# Redesigning a nanobody against tRNA pseudouridine synthase C

The target is tRNA pseudouridine synthase C from Comamonas.

Target sequence: MTDLPDRPCYTHPLEILWQDEDMVVVYKPAGWLVHRTPIARHETRFVLQTLRDQIGQHVWPVHRLDQGTCGVLVFALSKPACQKLAACFVDHTARKHYLALARGWLPDEVEVDYALKPDDAPEDAPAQSAQTTLRCLAHLEWPESYDKRHASTRISLVEALPKTGRRHQIRRHLKHESHPIIGDATHGKGPLNRWWAERIGLHRLWLHAHALEIPHPRTGEVMRFCADWRQLAHVPEVQQWQQLLAVPGWQATARGLPASCGLPLPQAV

Starting nanobody, numbered sequentially rather than by an antibody scheme: QLQLVESGGGLVQAGGSMRLSCAASRNIITFELGWHRQAPGKQRELVAKIRILSADYADSVKGRFTISRDNTKNTVYLQMNSLKVEDTAVYYCAARKPSTNRYYWGQGTQVTVSS

This is the structural model for those sequences.
């Protein structure tokens, strides 16, 4: 789908996870952009435009997810709510929880404190502070060799907790740790992505914005929003995660999976 | 090294349903699994194939047939609904190892759809 689309807007309804007077929380599908930009004018799938049309009122973006990332996304329904919610992402009071599939087996926990440059920054521009906690939730040993040096191919189910919100932060931090995300066309390994696609039938970034904790913009009460897999059982990405996690051979770590969002659990040890 | 054994074939009236099963002799998680069929006087053709996260169907069976797999029982299934006389064929279970592109075949099971 590299040609200019013949329709500027896709009409698929979005799953609304929460709505009140001040905010609306949606499930963002993989492959959708959050909003139209000059670079992405050829795209037809925008969350902001679709949500605005679906609920019949103006919405303000307050944070973003990468085009390939699926999961929880928050919009404001007023300017004052927008200012309050956006501030929570800047001052790090928003707590973000992601799930990823990563190459290889990560250690139990890794704190990544590694500054990142914006993609278009001048060569001499300073990198910006960036911090992500990575926690290994489960290991899988796939019984085929990718690189012929090993009898098997390893992947991890990883929980990522970014403190900061730099562009592609989780993806770049996992690459920095030598554990790039499966299906990442930019920061991953193309031959490995194709190898996995051939075996499991998947051609997308395996990064899922699973949950978000954020103070309500009017009341200040900390709200928790999650992509509840029972509520979203009909959603293709959720079905794919469920099918992948049901593959025999997953070995859960002592951390286990977050149970509050209806995630299918690998067999616990 | 991999053996495949089909079951579940037989006679069925047009418009009816039938479920085929294929038991594998070992773990199947690394294989692309599928069903092929060969009607009298025709070439063997792909009916459906399945990987962990995706399935593909021949146009002639889309919407009527469903392929599925149970990796813990090393079994692949073909649910056939709204059967037509032209679905009459010997149905073969197949497994392809992507790393070598080697195919393994079952012995086949007869499906006969009567009008």
């Amino acid at each position: 789908m590299t040609d200019l689309p013949d329709r500027p807007c896709y009409t698929h309804p979005l799953e609304i996870l929460w709505q009140d007077e001040d905010m609306v929380v949606v499930y963002k599908p993989a492959g959708w952009l959050v909003h139209r930009t000059p670079i992405a004018r050829h795209e037809t799938r925008f969350v902001l435009q679709t949500l605005r049309d679906q609920i019949g009122q103006h919405v303000w973006p307050v944070h973003r997810l990468d085009q390939g990332t699926c999961g929880v996304l928050v919009f404001a329904l007023s300017k004052p709510a927008c200012q309050k919610l956006a501030a929570c992402f800047v001052d790090h009071t928003a707590r973000k929880h992601y799930l990823a599939l990563a190459r290889g087996w990560l250690p139990d926990e890794v704190e990544v404190d590694y500054a990142l440059k914006p993609d278009d920054a001048p060569e001499d521009a300073p990198a910006q502070s960036a911090q992500t906690t990575l926690r290994c939730l489960a290991h899988l040993e796939w019984p085929e060799s990718y690189d012929k040096r090993h009898a098997s191919t390893r992947i991890s189910l990883v929980e990522a907790l970014p403190k900061t919100g730099r562009r592609h932060q989780i993806r770049r931090h996992l690459k920095h740790e030598s554990h790039p995300i499966i299906g990442d066309a930019t920061h991953g390994k193309g031959p490995l992505n194709r190898w996995w696609a051939e075996r499991i039938g998947l051609h997308r970034l395996w990064l899922h914005a699973h949950a978000l904790e954020i103070p309500h913009p009017r009341t200040g009460e900390v709200m928790r929003f999650c992509a509840d897999w029972r509520q979203l059982a009909h959603v293709p990405e959720v079905q794919q995660w469920q099918q992948l996690l049901a593959v025999p051979g997953w070995q859960a770590t002592a951390r286990g999976l977050p149970a509050s969002c209806g995630l299918p659990l690998p067999q616990a040890v | 090294q991999l053996q495949l054994v089909e079951s579940g074939g037989g006679l069925v009236q047009a418009g009816g349903s039938m479920r085929l099963s294929c038991a594998a002799s070992r773990n199947i998680i690394t294989f692309e699994l599928g069903w092929h069929r060969q009607a009298p006087g025709k070439q063997r053709e792909l009916v459906a194939k399945i990987r962990i996260l995706s399935a593909d169907y021949a146009d002639s069976v889309k919407g009527r047939f469903t392929i599925s797999r149970d990796n813990t029982k090393n079994t692949v299934y073909l649910q056939m609904n709204s059967l037509k006389v032209e679905d009459t064929a010997v149905y073969y279970c197949a497994a392809r190892k992507p790393s070598t592109n080697r195919y393994y075949w079952g012995q086949g099971t007869q499906v006969t759809v009567s009008s």

Nothing here has been measured: every structure and outcome is a computed prediction.

## 1. L53D + S54F

In the nanobody's CDR2 loop, L53 nestles among target residues I200, L202, W206, Q240, Q243 and L244, with a backbone hydrogen bond to I200. Its neighbor S54 rests on target G201.

Predicted affinity falls sharply, so the starting design remains the parent, the best design so far. The mutant cannot be placed reliably. Burying a charge in a largely greasy pocket is a plausible cause, though F54 may contribute.

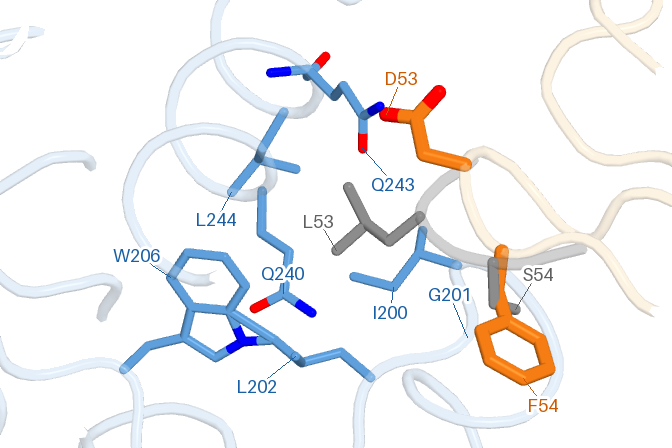
L53D + S54F overlaid on the parent's pose near target I200, G201, L202 and W206, with old side chains gray, new ones orange and target residues blue. Only one of the repeated predictions is pictured each time, with dashes for its possible hydrogen bonds; the text counts only contacts that most of the models share.

## 2. T30F + R96K

T30, in CDR1, lies against target W142, P143 and E144, while R96, in CDR3, grazes target E198.

The calculation disfavors the pair, and it is dropped. No dependable binding arrangement emerges. Phenylalanine may be too bulky here, but its effect cannot be separated from the lysine's.

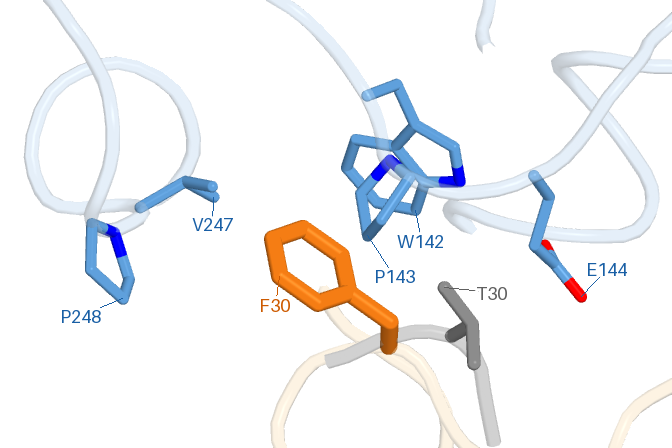
T30F beside target W142, P143 and E144.

## 3. T30P + K97N

T30 sits on the target's W142 to E144 stretch, and CDR3's K97 just reaches E144.

Predicted affinity is essentially unchanged, and the parent stays. P30 keeps P143 and E144 but loses W142. Nanobody S99 gains hydrogen bonds to target E144 and R199, while R51 loses its packing against R199 and I200, so gains and losses may cancel.

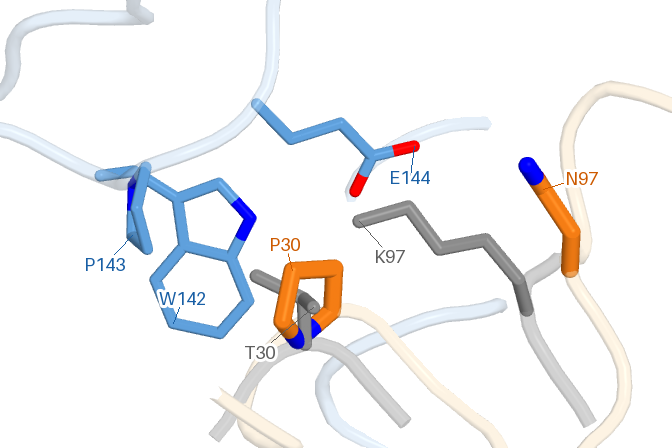
T30P + K97N with target W142, P143 and E144.

## 4. I52S

I52, in CDR2, touches two hydrophobic target residues, I200 and V247.

This substitution is computed to be strongly unfavorable and is discarded. The model finds no convincing complex, probably because small, polar serine cannot cover the nonpolar surface that isoleucine buries.

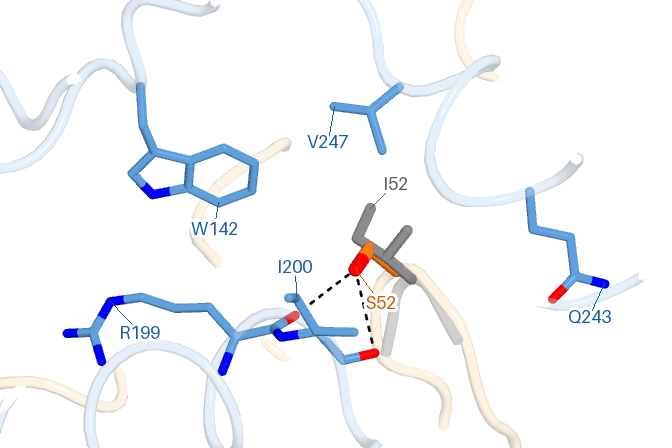
I52S facing target W142, I200 and V247.

## 5. I29R + I52Y

CDR1's I29 leans on target W142 and V247, and I52 on I200 and V247.

The mutant comes out about level with the parent, which is retained. R29 hydrogen bonds to the backbone of target E141 and P248. Y52 covers W142, I200, V247 and P248 and makes a backbone hydrogen bond with I200. At least alongside R29, an aromatic ring seems able to supply the packing that serine lacks.

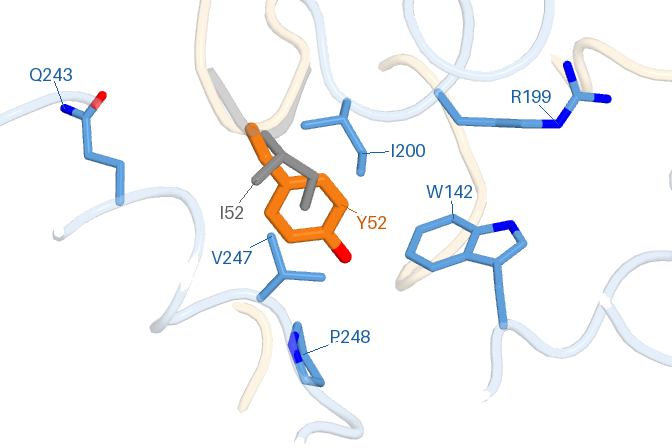
I52Y among target W142, I200, V247 and P248.

## 6. R96Y + N101G

Both positions are in CDR3, where R96 brushes target E198 and N101 has no lasting target contact.

The calculation shows no real preference, so neither substitution is kept. Neither new residue settles against the target, which may explain the indifference. Elsewhere, nanobody S99 gains a hydrogen bond to E144 and R51 loses its packing against R199.

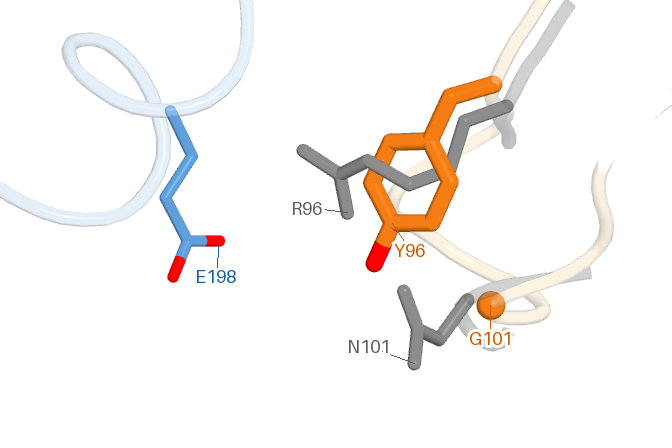
R96Y + N101G with target E198.

## 7. E32I + K97S

E32, in CDR1, makes no consistent contact with the target, and K97 only skims target E144.

Predicted affinity rises, and this mutant becomes the parent. I32 lightly touches target E198 and S97 has no stable partner, but nanobody R51 gains a salt bridge to E198 and S99 a hydrogen bond to E144. Removing a negative charge near E198 may ease repulsion, although neither substitution is tested alone.

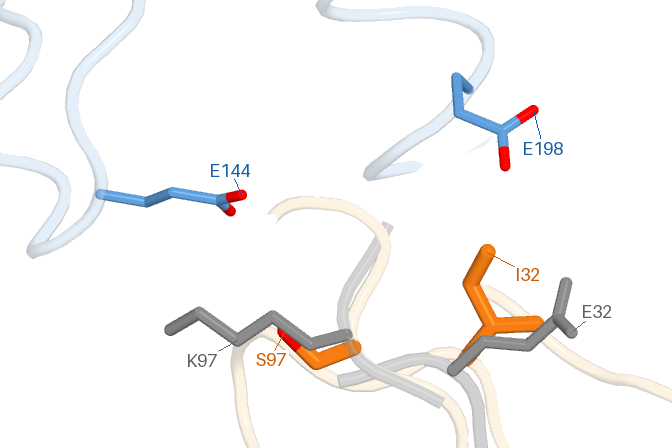
E32I + K97S with target E144 and E198.

## 8. R51L + S54I

CDR2's R51 lies along target residues E198 to G201, holding E198 by both a salt bridge and a hydrogen bond to its backbone. S54 touches G201.

The modelled interface deteriorates badly, and the parent stands. The nanobody's placement becomes uncertain. Leucine cannot make arginine's polar interactions, and branched isoleucine may crowd G201; either could be responsible.

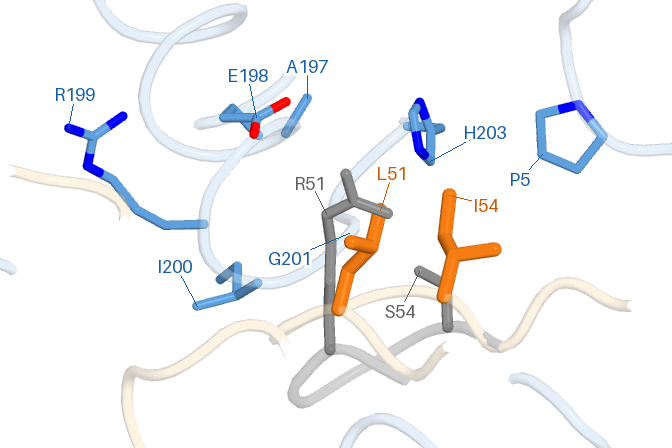
R51L + S54I overlaid on the parent's pose along target A197 to G201.

## 9. T30P + F31Y

T30 contacts target W142, P143 and E144, while its CDR1 neighbor F31 has no persistent target contact.

The pair is computed to be favorable and is carried forward. P30 rests on P143 and E144, and Y31 stays off the target. In CDR2, I52 and S54 gain hydrogen bonds to the backbone of target R199 and G201 respectively, while L53 loses L244. Proline may stiffen CDR1 helpfully, but it brought no gain in mutant 3, so Y31 or the changed parent may matter.

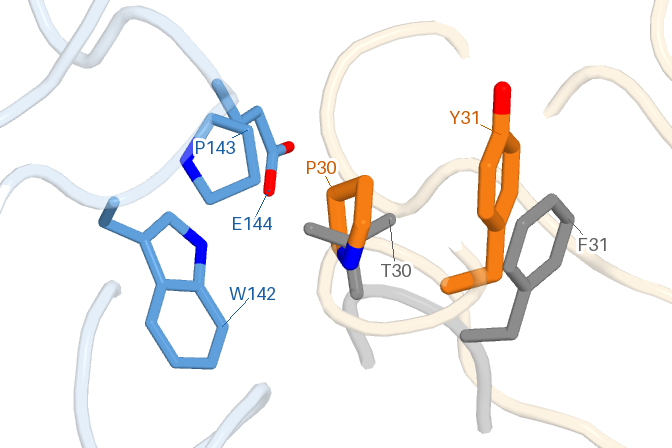
T30P + F31Y near target W142, P143 and E144.

## 10. P30I + I32E

P30 sits against target P143 and E144, and I32 now presses on E198.

Predicted affinity is much lower, and both substitutions are rejected. I30 touches target W142, P143 and V247, while E32 loses hold of E198. Nanobody I52 loses its backbone hydrogen bonds, and S99 its bond to E144. This fits repulsion between E32 and target E198, though removing the proline could also unsettle the loop.

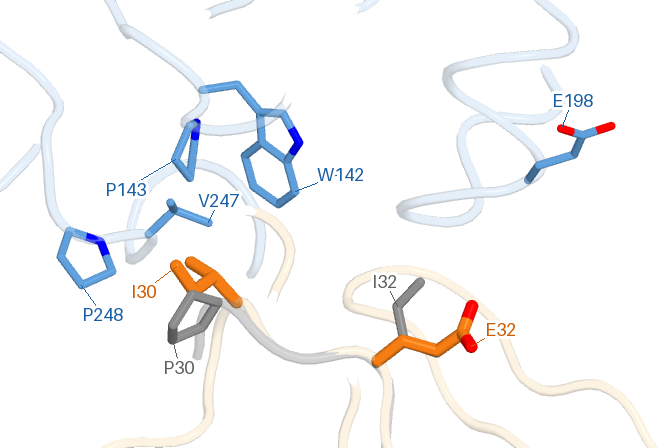
P30I + I32E near target W142, P143, E198 and V247, with the parent overlaid on the mutant's pose.

## 11. I29V + P98L

I29 touches target W142, P143, V247 and P248, and CDR3's P98 touches R199.

Predicted affinity holds steady, leaving the parent in place. V29 gives up only P143, and L98 reaches both E198 and R199. Nanobody R96 loses a salt bridge to E198, and S99 a hydrogen bond to R199. Both substituted positions appear to tolerate other nonpolar side chains.

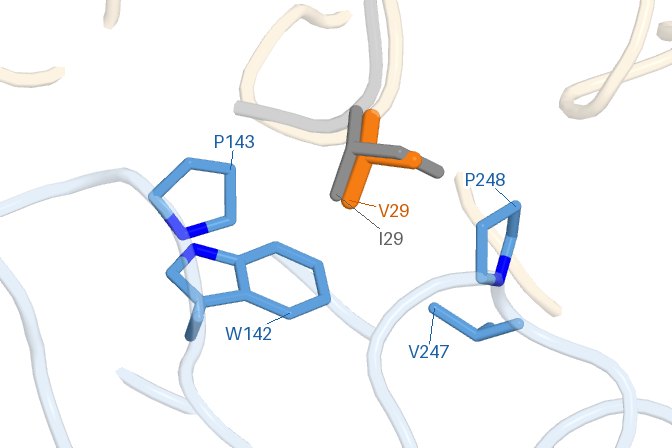
I29V against target W142, P143, V247 and P248.

## 12. R51K

R51 hydrogen bonds to the backbone of target E198 and lies against E198, R199 and G201.

The swap is computed to be roughly neutral, and arginine stays. K51 keeps all of this except the R199 contact, suggesting that either long, positive hydrogen bond donor will serve.

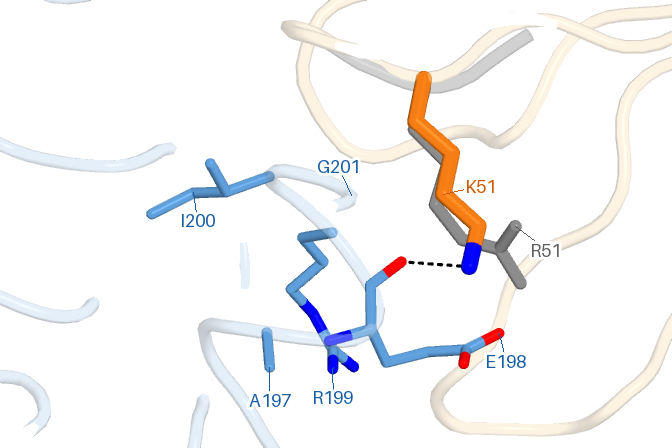
R51K alongside target E198, R199 and G201.

## 13. P30L + I52R

P30 meets target P143 and E144. I52 covers W142, I200 and V247, and its backbone pairs with those of R199 and I200.

The calculation heavily disfavors this mutant, so it is set aside. Its contacts are too uncertain to read. Arginine would bring a charge onto a hydrophobic patch, and leucine may fit poorly at position 30.

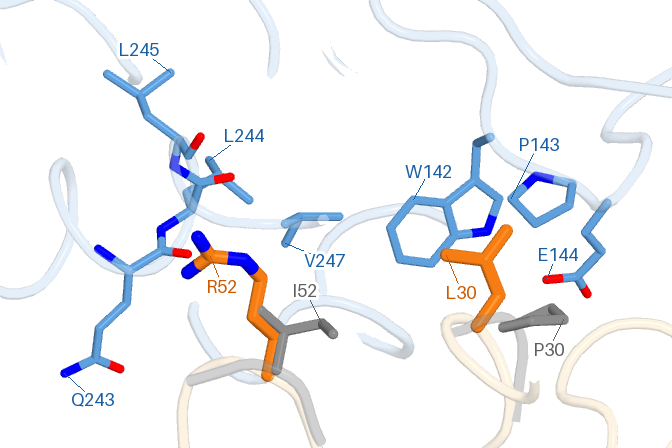
P30L + I52R overlaid on the parent's pose near target W142, P143, E144 and V247.

## 14. S54R + S99Y

Both serines make hydrogen bonds: S54 to the backbone of target G201, and S99, in CDR3, to E144 and R199.

Predicted affinity falls steeply, and the serines are kept. R54 still touches G201 and Y99 meets P143, but those hydrogen bonds vanish. The nanobody shifts, also losing R96's salt bridge to E198. One or both sites probably lack room for a large side chain.

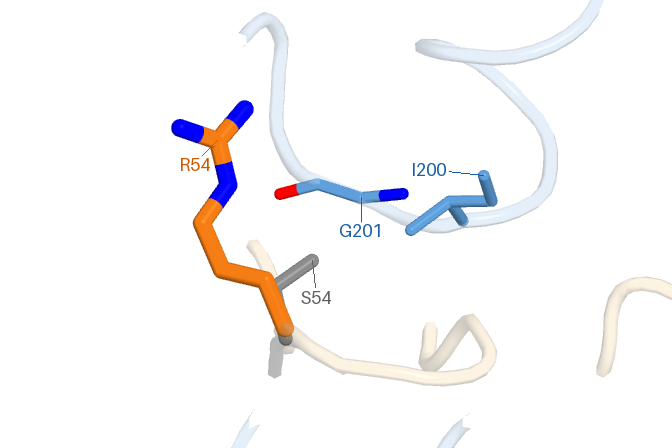
S54R beside target I200 and G201.

## 15. N27T

N27, in CDR1, makes only glancing contact with target P143.

The modelled interface improves, and T27 joins the parent. Threonine sits more fully against P143, although nanobody I29 loses target V247. The new methyl group plausibly suits proline's nonpolar ring better than asparagine's amide does.

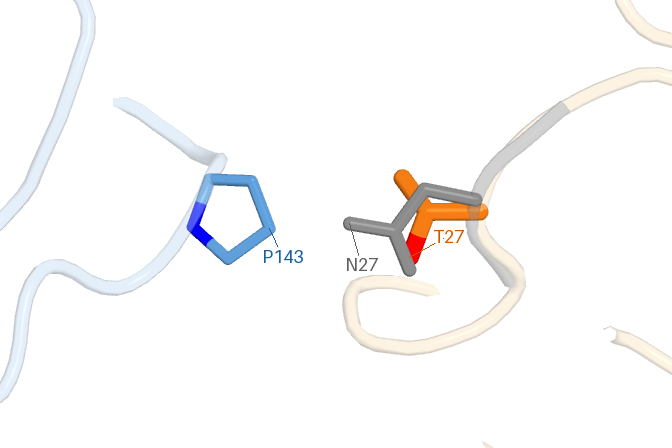
N27T next to target P143.

## 16. T27V + L53H

T27 rests on target P143, and L53 occupies the pocket formed by I200, L202, W206, Q240 and Q243.

Predicted affinity is far lower, so the parent is unchanged. No trustworthy pose results. Valine is close to threonine in shape, making polar histidine in the pocket the likelier cause.

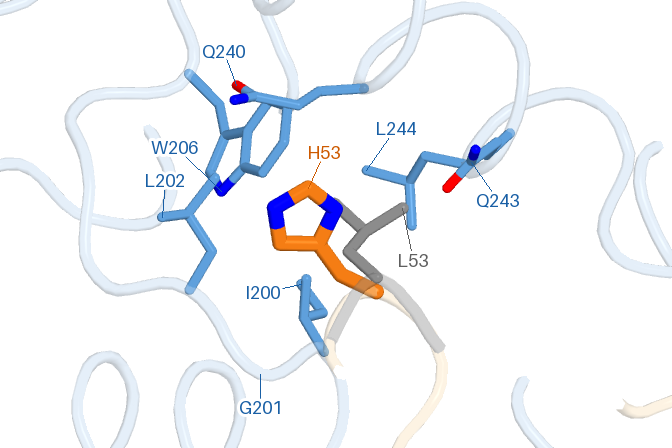
L53H overlaid on the parent's pose among target I200, L202, W206, Q240 and Q243.

## 17. L53F + R96W

L53 fills that same pocket, while R96 forms a salt bridge with target E198.

The pair is computed to be highly unfavorable and is not adopted. The model cannot settle on a complex. Phenylalanine is hydrophobic but may be too large for the pocket, and tryptophan cannot form the salt bridge.

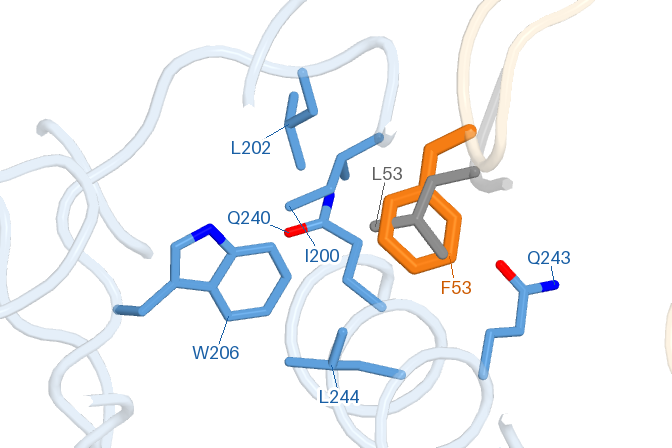
L53F with target I200, L202, W206, Q240 and Q243.

## What the predictions favor

The best design is mutant 15, carrying N27T + T30P + F31Y + E32I + K97S. Its predicted affinity is far higher than the starting nanobody's, and its interface is modelled with confidence.

Final sequence: QLQLVESGGGLVQAGGSMRLSCAASRTIIPYILGWHRQAPGKQRELVAKIRILSADYADSVKGRFTISRDNTKNTVYLQMNSLKVEDTAVYYCAARSPSTNRYYWGQGTQVTVSS

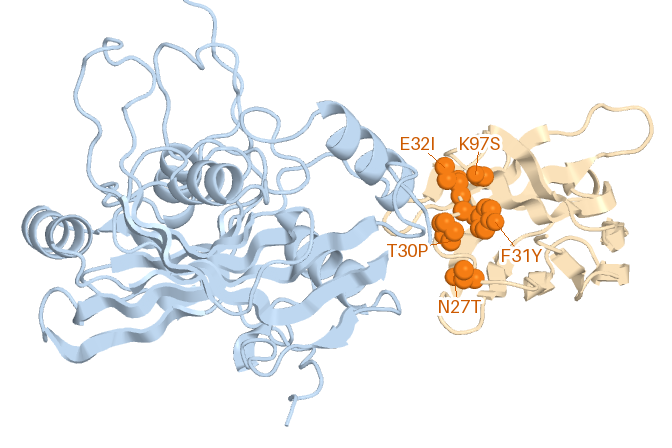
The final complex, with the target pale blue, the nanobody pale orange and side chains that differ from the start as orange spheres.

The predictions favor a hydrophobic CDR2 anchor: leucine at 53 in the target's I200, L202 and W206 pocket, and a sizeable, largely nonpolar residue at 52 over W142, I200 and V247. Both also pair with the target's backbone. In CDR1, threonine at 27, isoleucine at 29 and proline at 30 cover the target's W142 to E144 stretch, with 29 tolerating alternatives.

Polar contacts surround this core. Arginine or lysine at 51 and arginine at 96 engage target E198, while small serines at 54 and 99 hydrogen bond to G201 and to E144 and R199, respectively.

The clearest thing to avoid is a small polar residue at 52. Paired substitutions also argue, less directly, against charge at 52, polar or aromatic residues at 53, bulk at 30, 54 or 99, and an acidic residue at 32 near target E198.